The target is a bacterial protein of the rubrerythrin family, or possibly one domain of it. The site is a helical surface and its neighbouring loop, rich in lysine and glutamate, and the binder is an antibody Fv. All structures and outcomes described here are model predictions, and none is an experimental measurement.

Target sequence: MSTVKKTTNLTPEMKDSDFHKFFIEEIQDIYWAETHLVKALPKMQKAATSKQLAKAIEKHLEETKKHVETLEKVFELLEEKAKAKKCEAMAGLLEEGNSIIEDTDKDTMTRDAGIILAAQKVEHYEIATYGTLRVFAQHMGHTEIYDLLSETLENEKATDVALTELAENFVNEEAVAE

Starting design: VH: DVQLQESGPSLVKPSQTLSLTCSVTGDSVEYFAGSWIRKFPGNRLEYMGFVAFSGSKYYNPSLKSRISITRDTSKNQYYLDLNSVTTEDTATYYCANFEDGYWGQGTLVTVSA VL: DIVLTQSPATLSVTPGNSVSLSCRASQSVSDDLHWYQQKSHESPRLLIKYASDRVSGIPSRFSGSGSGTDFTLSINSVETEDFGMYFCQQDYSLVDTFGGGTKLEIK

Predicted complex (target, then binder):
């Protein structure tokens, strides 16, 4: 017997469980993080010196907008309001990124290396979060949500790989020569 | 800082459509969600609906057949349309972003013949 | 809809004294209960979010407590600028609702 099901488990018992309430709160948390990342990425793009980094950030901005849309679909499937709850971790990471831009000189590869440092910290936070939340969804029987969060996870992993390649093959060598 | 400001007519006749604008300064409407709330005479507040970041909309079921919330990112504005108004729609109308705690000053709309 | 019942409707207090304002929900809202102040001709001002988390910049004399269905806003040593209307709001359900308000006035 082989059945492919898209399910969301919203029995009264599940909706009242502490674990499900915790899951919804963590979805609200990453929703805050993604919407605020969308707001921050244009500033990072403008600060970038190399065209390669600016293009990578522009691509990731469009991807991050899609991640927000995916989370709003997740809220719809959960029959929950798309409500953000402040993510202190992302707020801190974005503030550190702002400090890197403020503390490096305009039009330098040193600034680009700093921007990549900040961006990769963001990506690893998101990889950890989506990796965990998709497994929570799977265990609770939210199989369509598992698929949606997994898609975002793979996108975040791909971004992290791309940033590593840009840093190691170009930006860091240029920054050292400065 | 972010500021929200409501504008529109102060008087609307019954059966007409009430149309209000929320103008946002200090941030882009591309990057935050907005709500509409109204306060009736006697201080009762009613949540009307909101538009999420991506443009998805949620309306209070009591208004669902009459309400439309839209936005225009090029003008940095949100809009409320409420069809087929009656005198019971007389209220002060607010736009707000609940997550960050920003509210407009409110605009009084009177519905009368 | 979840009905929020605030009491008392009016609370008269001499500045320097302490007061408590009640908000009761018709069903559990967990901790998704928020408190606002609104003075005449002003926008609502968020004081407390998630039942007990004071918003940055709000004086420490304001505090919130409760969960589920029974919530309290406390004001220690009321000051003259504190007079006005106080509302609770829940955003636990898809449709937000507000309490009817408590007017805090000088005795």

Residues are numbered sequentially along each chain. The prefixes H: and L: mark the binder's heavy and light chains, and unprefixed residues belong to the target.

## Design 1

Two CDR-H2 swaps, H:phenylalanine 53 to leucine and H:tyrosine 58 to aspartate, score below the starting design, which stays the current lead. H:Phe53 originally rests on Thr35, Val38 and Val68, while H:Tyr58 grazes Glu72 and Ala82. The variant cannot be placed reliably. Weaker hydrophobic packing or repulsion from Glu72 could be responsible.

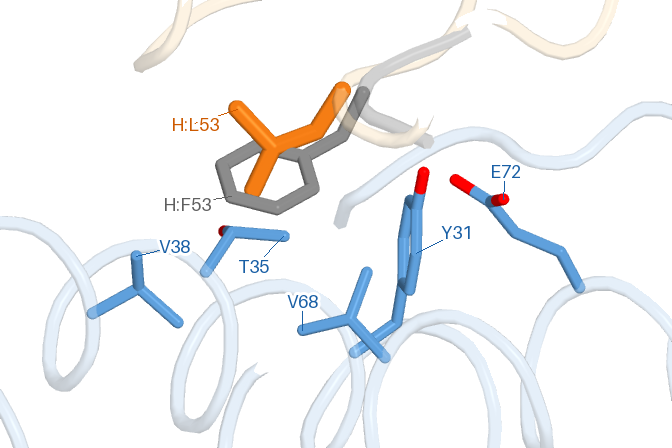
H:Phenylalanine 53 to leucine near Thr35, Val38 and Val68, with the old side chain gray, the new one orange and target residues blue. These views use one predicted model apiece and draw its polar contacts as dashes; some don't hold up in repeat predictions, and the text doesn't count them.

## Design 2

With H:tyrosine 31 to isoleucine in CDR-H1, predicted affinity rises sharply, and this becomes the current lead. The tyrosine contacts Val38 and Lys39, and isoleucine adds Thr35 and Val68, suggesting that a compact, branched hydrocarbon fits this patch better. The pose shifts, and H:Ser28 meets Lys39 while H:Asp27 loses its salt bridge to that lysine.

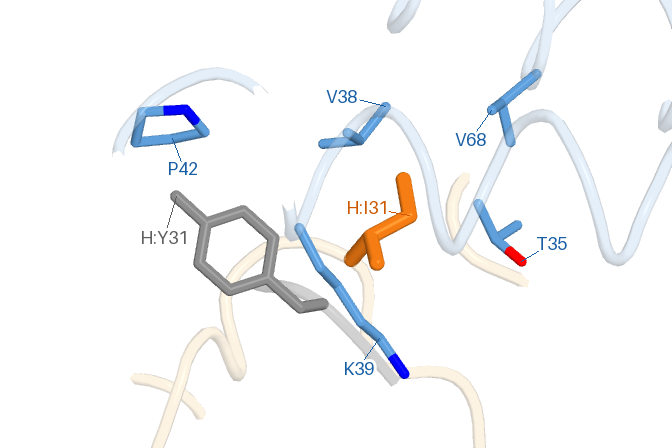
H:Tyrosine 31 to isoleucine beside Thr35, Val38, Lys39 and Val68.

## Design 3

Combining H:serine 28 to lysine in CDR-H1 with L:valine 55 to methionine in CDR-L2 has a negative predicted effect, and the lead is unchanged. H:Lys28 gives up the serine's contact with Lys39, perhaps through charge repulsion, and CDR-H2 loses contacts with Glu69, Glu72 and Glu80. Neither side chain at L:55 engages the target consistently.

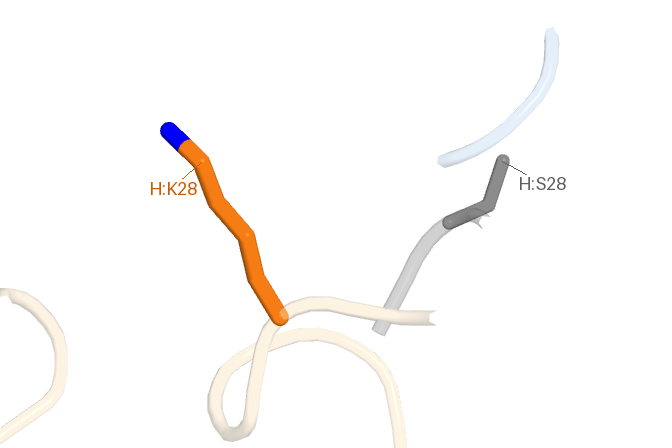
H:Serine 28 to lysine, with the old binder overlaid on the new pose and no target residue near enough to draw.

## Design 4

The swaps are H:phenylalanine 53 to arginine and, in CDR-L3, L:aspartate 91 to arginine. Computed binding goes down steeply, so both are dropped. H:Arg53 forms a salt bridge with Glu69 but leaves Lys65, Val68 and Glu72. L:Arg91 forfeits the salt bridge to Lys83 and brings positive charge close to Lys81, a likely mismatch with this lysine-rich loop.

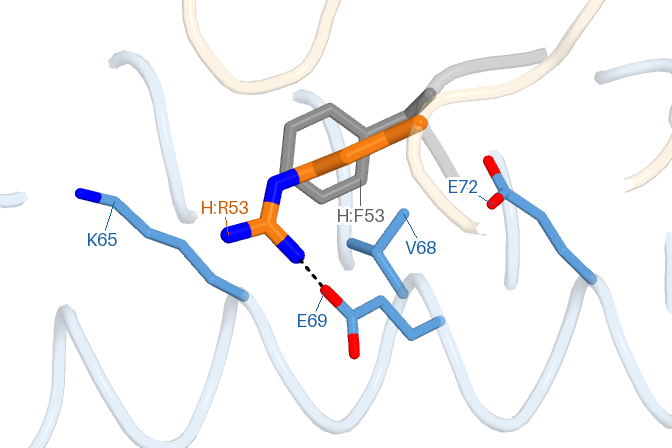
H:Phenylalanine 53 to arginine near Lys65, Val68, Glu69 and Glu72.

## Design 5

On its own, H:phenylalanine 53 to proline is predicted to bind much more weakly and is not kept. In the current lead, the phenylalanine lies against Lys65, Val68 and Glu69, with a backbone hydrogen bond to Glu72. Proline has less reach and no amide hydrogen, which may explain why no dependable binding geometry emerges in this background.

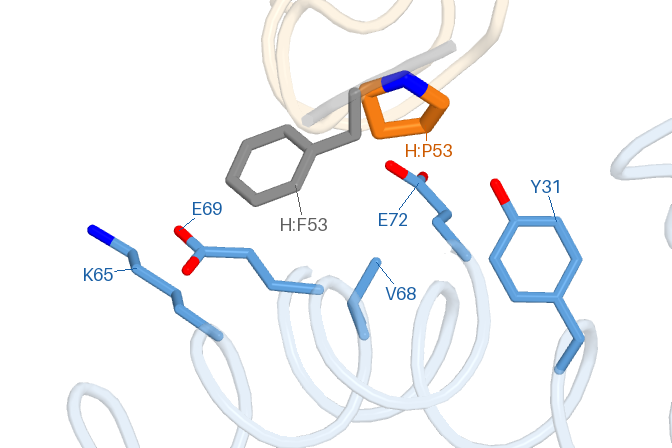
H:Phenylalanine 53 to proline near Lys65, Val68, Glu69 and Glu72.

## Design 6

This design combines H:serine 28 to lysine, H:isoleucine 31 to histidine, H:phenylalanine 53 to proline and H:phenylalanine 98 to leucine. Predicted affinity falls, and the lead stands. H:His31 retains only Lys39 from the isoleucine's patch, H:Lys28 disengages, and H:Pro53 merely brushes Tyr31, Thr35 and Glu72. H:98, in CDR-H3, has no lasting contact before or after. Thinner packing on the helices is a plausible cause.

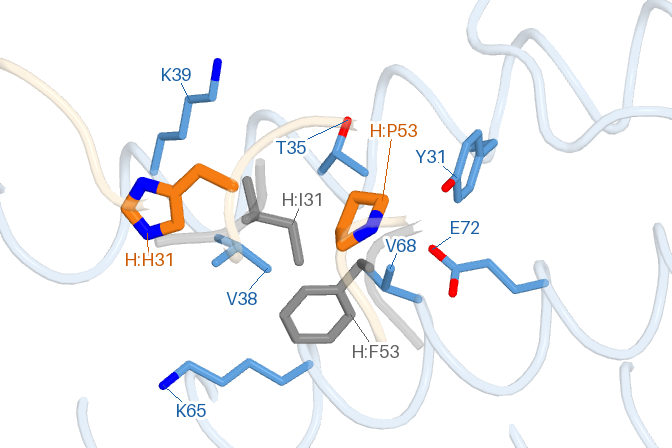
H:Phenylalanine 53 to proline and H:isoleucine 31 to histidine near Thr35, Val38, Lys39 and Val68.

## Design 7

For H:serine 54 to alanine with H:serine 56 to leucine, both in CDR-H2, the predicted effect is strongly positive, and the pair enters the current lead. H:Ala54 loses the hydroxyl's hydrogen bond to Glu72 but keeps the backbone one and adds Val68. Whereas H:Ser56 only skims Glu76, leucine lies against Glu72 and Glu76, and H:Gly55 and H:Leu56 gain backbone hydrogen bonds to Glu72. The loop appears to cradle this glutamate, covering its carbon chain while satisfying its carboxylate.

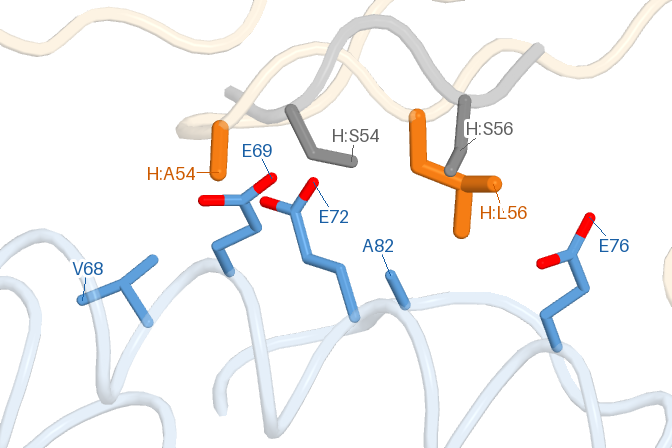
H:Serine 54 to alanine and H:serine 56 to leucine around Val68, Glu69, Glu72 and Glu76.

## Design 8

H:Phenylalanine 53 to serine with H:leucine 56 to tyrosine scores far below the current lead and is discarded. H:Tyr56 preserves the leucine's contacts. H:Ser53 keeps the backbone bond to Glu72 but loses the ring's packing against Tyr31 and Thr35. That loss is the likelier cause, although neither swap is tested alone.

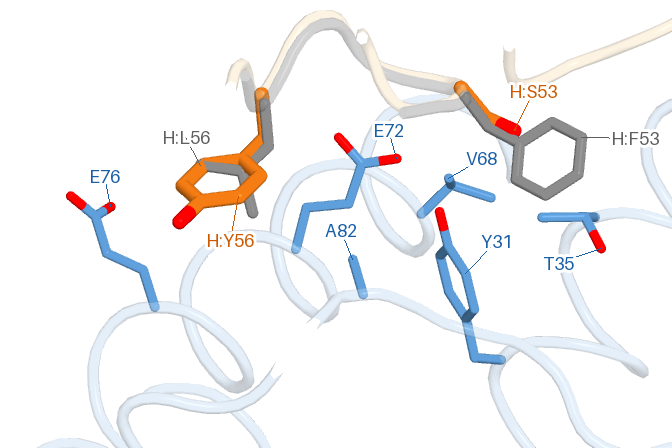
H:Phenylalanine 53 to serine and H:leucine 56 to tyrosine near Tyr31, Thr35, Glu72 and Glu76.

## Design 9

The swaps are H:alanine 33 to glutamine, H:phenylalanine 53 to proline, L:serine 52 to threonine and L:tyrosine 92 to asparagine. Computed binding goes up, and all four pass into the current lead. In CDR-H1, H:Gln33 hydrogen-bonds to the Ala82 backbone, which alanine does not reach. H:Pro53 keeps Thr35 but loses Tyr31 and Glu72, and the H:Asp27 salt bridge to Lys39 returns. L:52 remains disengaged, and L:92 loses faint contacts with Lys21 and Glu80.

No single swap can be credited. Given design 5, proline may be tolerated here because H:54 to H:56 now hold Glu72.

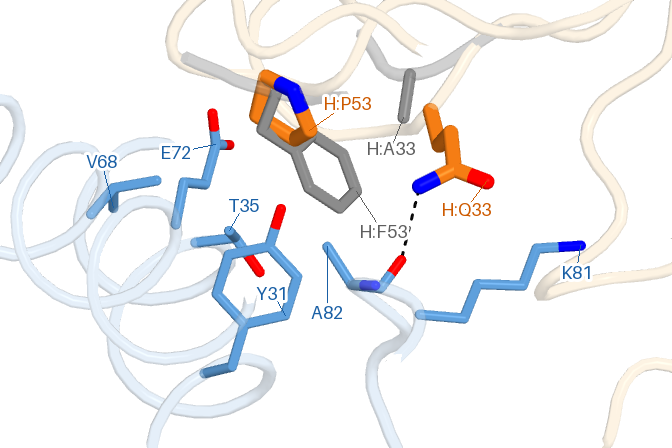
H:Phenylalanine 53 to proline and H:alanine 33 to glutamine near Thr35, Glu72 and Ala82.

## Design 10

After L:leucine 94 to asparagine in CDR-L3, the binder is predicted to bind more weakly, so leucine stays. Packing against Lys81 gives way to hydrogen bonds with the Glu79 and Lys81 backbones. The heavy chain gains contacts on this loop but loses Thr35 and its salt bridges to Lys39 and Lys65. The new bonds apparently do not repay those losses.

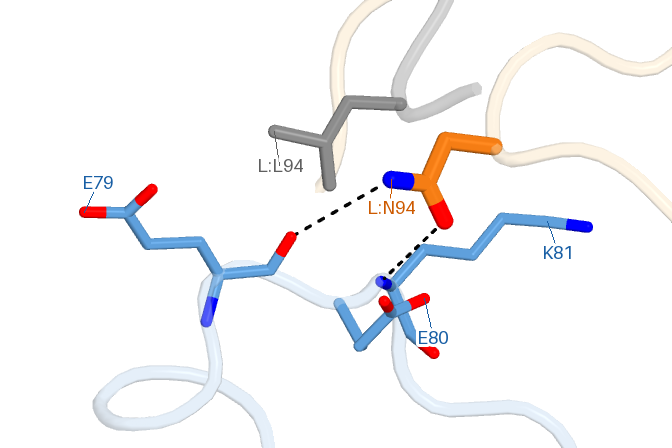
L:Leucine 94 to asparagine beside Glu79, Glu80 and Lys81.

## Design 11

H:Phenylalanine 50 to methionine in CDR-H2 leaves predicted affinity about level and is not adopted. The ring's contact with Lys81 disappears, while L:Leu94 gains contact with Glu80 and a backbone hydrogen bond to Lys81, possibly compensating.

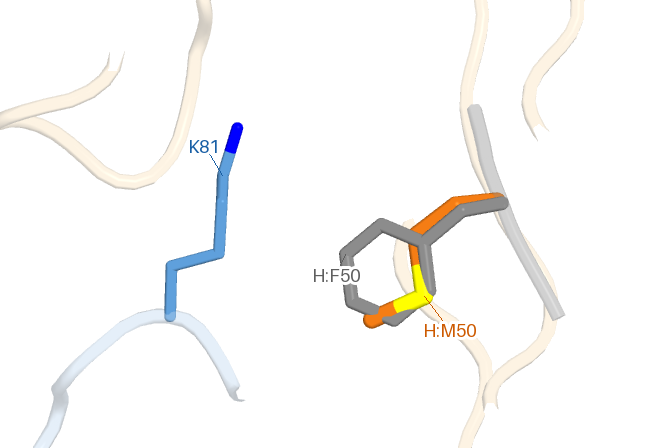
H:Phenylalanine 50 to methionine near Lys81.

## Design 12

The predicted effect of H:phenylalanine 32 to leucine in CDR-H1 is roughly neutral, and the lead is retained. Only a glancing contact with His36 is lost at this position, suggesting a peripheral role. Elsewhere, L:Leu94 gains Glu80 and H:Glu30 loses its salt bridge to Lys65.

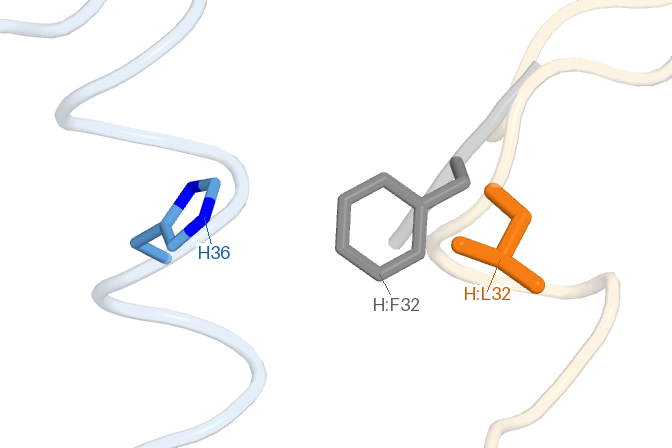
H:Phenylalanine 32 to leucine near His36.

## Design 13

With H:isoleucine 31 to lysine, H:phenylalanine 50 to glutamate, H:alanine 54 to lysine and L:leucine 94 to tyrosine, predicted affinity falls sharply, and none is kept. The modelled placement is too uncertain to assign new contacts. The original side chains cover Thr35 and Lys39 (H:31), Val68, Glu69 and Glu72 (H:54), and Lys81 (H:50 and L:94). Putting charges into these nonpolar contacts is probably costly.

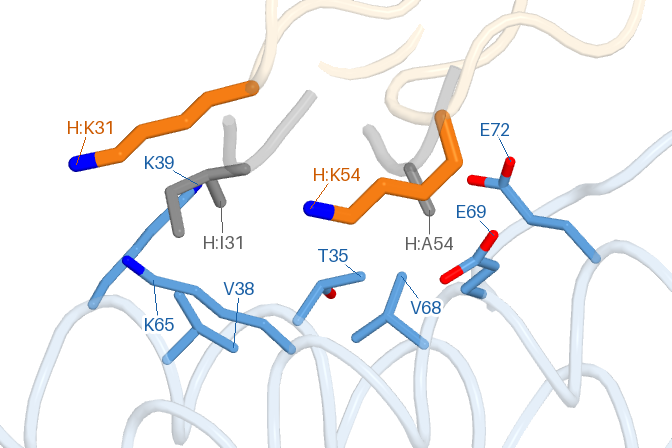
H:Alanine 54 to lysine and H:isoleucine 31 to lysine near Thr35, Lys39, Val68 and Glu72.

## Design 14

H:Leucine 56 to phenylalanine with L:leucine 94 to aspartate scores below the current lead and is set aside. H:Phe56 keeps Glu72 and extends to Phe75, Glu76, Lys81 and Ala82. L:Asp94, however, leaves Lys81 and sits near Glu80, where repulsion may outweigh the added packing. Contacts from H:Pro53 to Thr35 and L:Tyr50 to Lys85 also disappear.

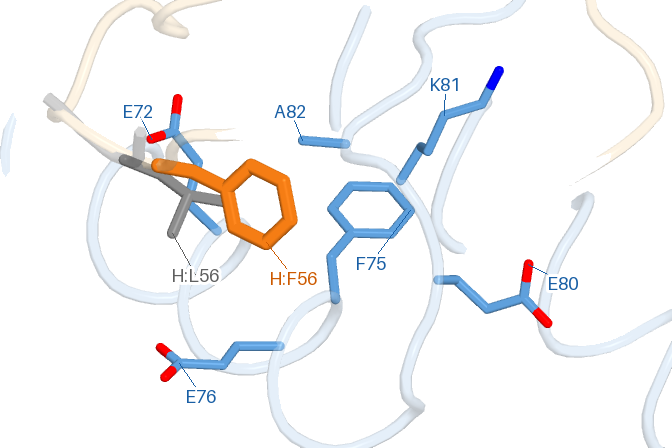
H:Leucine 56 to phenylalanine among Glu72, Phe75, Glu76, Lys81 and Ala82.

## Overall result

Design 9 is the best overall, carrying the swaps of designs 2, 7 and 9. It is predicted to bind far more tightly than the starting design, and its interface is modelled with confidence.

Final design: VH: DVQLQESGPSLVKPSQTLSLTCSVTGDSVEIFQGSWIRKFPGNRLEYMGFVAPAGLKYYNPSLKSRISITRDTSKNQYYLDLNSVTTEDTATYYCANFEDGYWGQGTLVTVSA VL: DIVLTQSPATLSVTPGNSVSLSCRASQSVSDDLHWYQQKSHESPRLLIKYATDRVSGIPSRFSGSGSGTDFTLSINSVETEDFGMYFCQQDNSLVDTFGGGTKLEIK

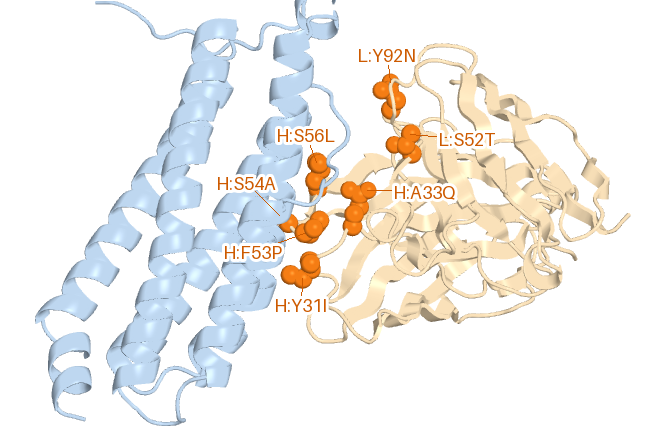
The final complex, with the target pale blue, the binder pale orange and side chains that differ from the start as orange spheres.

## What the target wants

On the helices, the predictions favor a branched hydrophobic residue at H:31 against Thr35 and Lys39. They also favor alanine at H:54 paired with leucine at H:56, with the backbone of this stretch bonded to Glu72. H:53 depends on context, with phenylalanine preferred to proline in the earlier background and proline accommodated in the final combination.

At the target's loop, the favored design places glutamine at H:33 against the Ala82 backbone and leucine at L:94 against Lys81. Acidic side chains meet the lysines, with H:Asp27 at Lys39, H:Glu30 at Lys65, L:Asp96 at Lys81, and L:Asp32 and L:Asp91 at Lys83. H:32 and H:50 each tolerate the hydrophobic replacement tried.

The predictions argue against asparagine at L:94. With less certainty, since these swaps come in combinations, they also disfavor positive charge at H:28, H:31, H:53, H:54 and L:91, serine at H:53, and negative charge at L:94.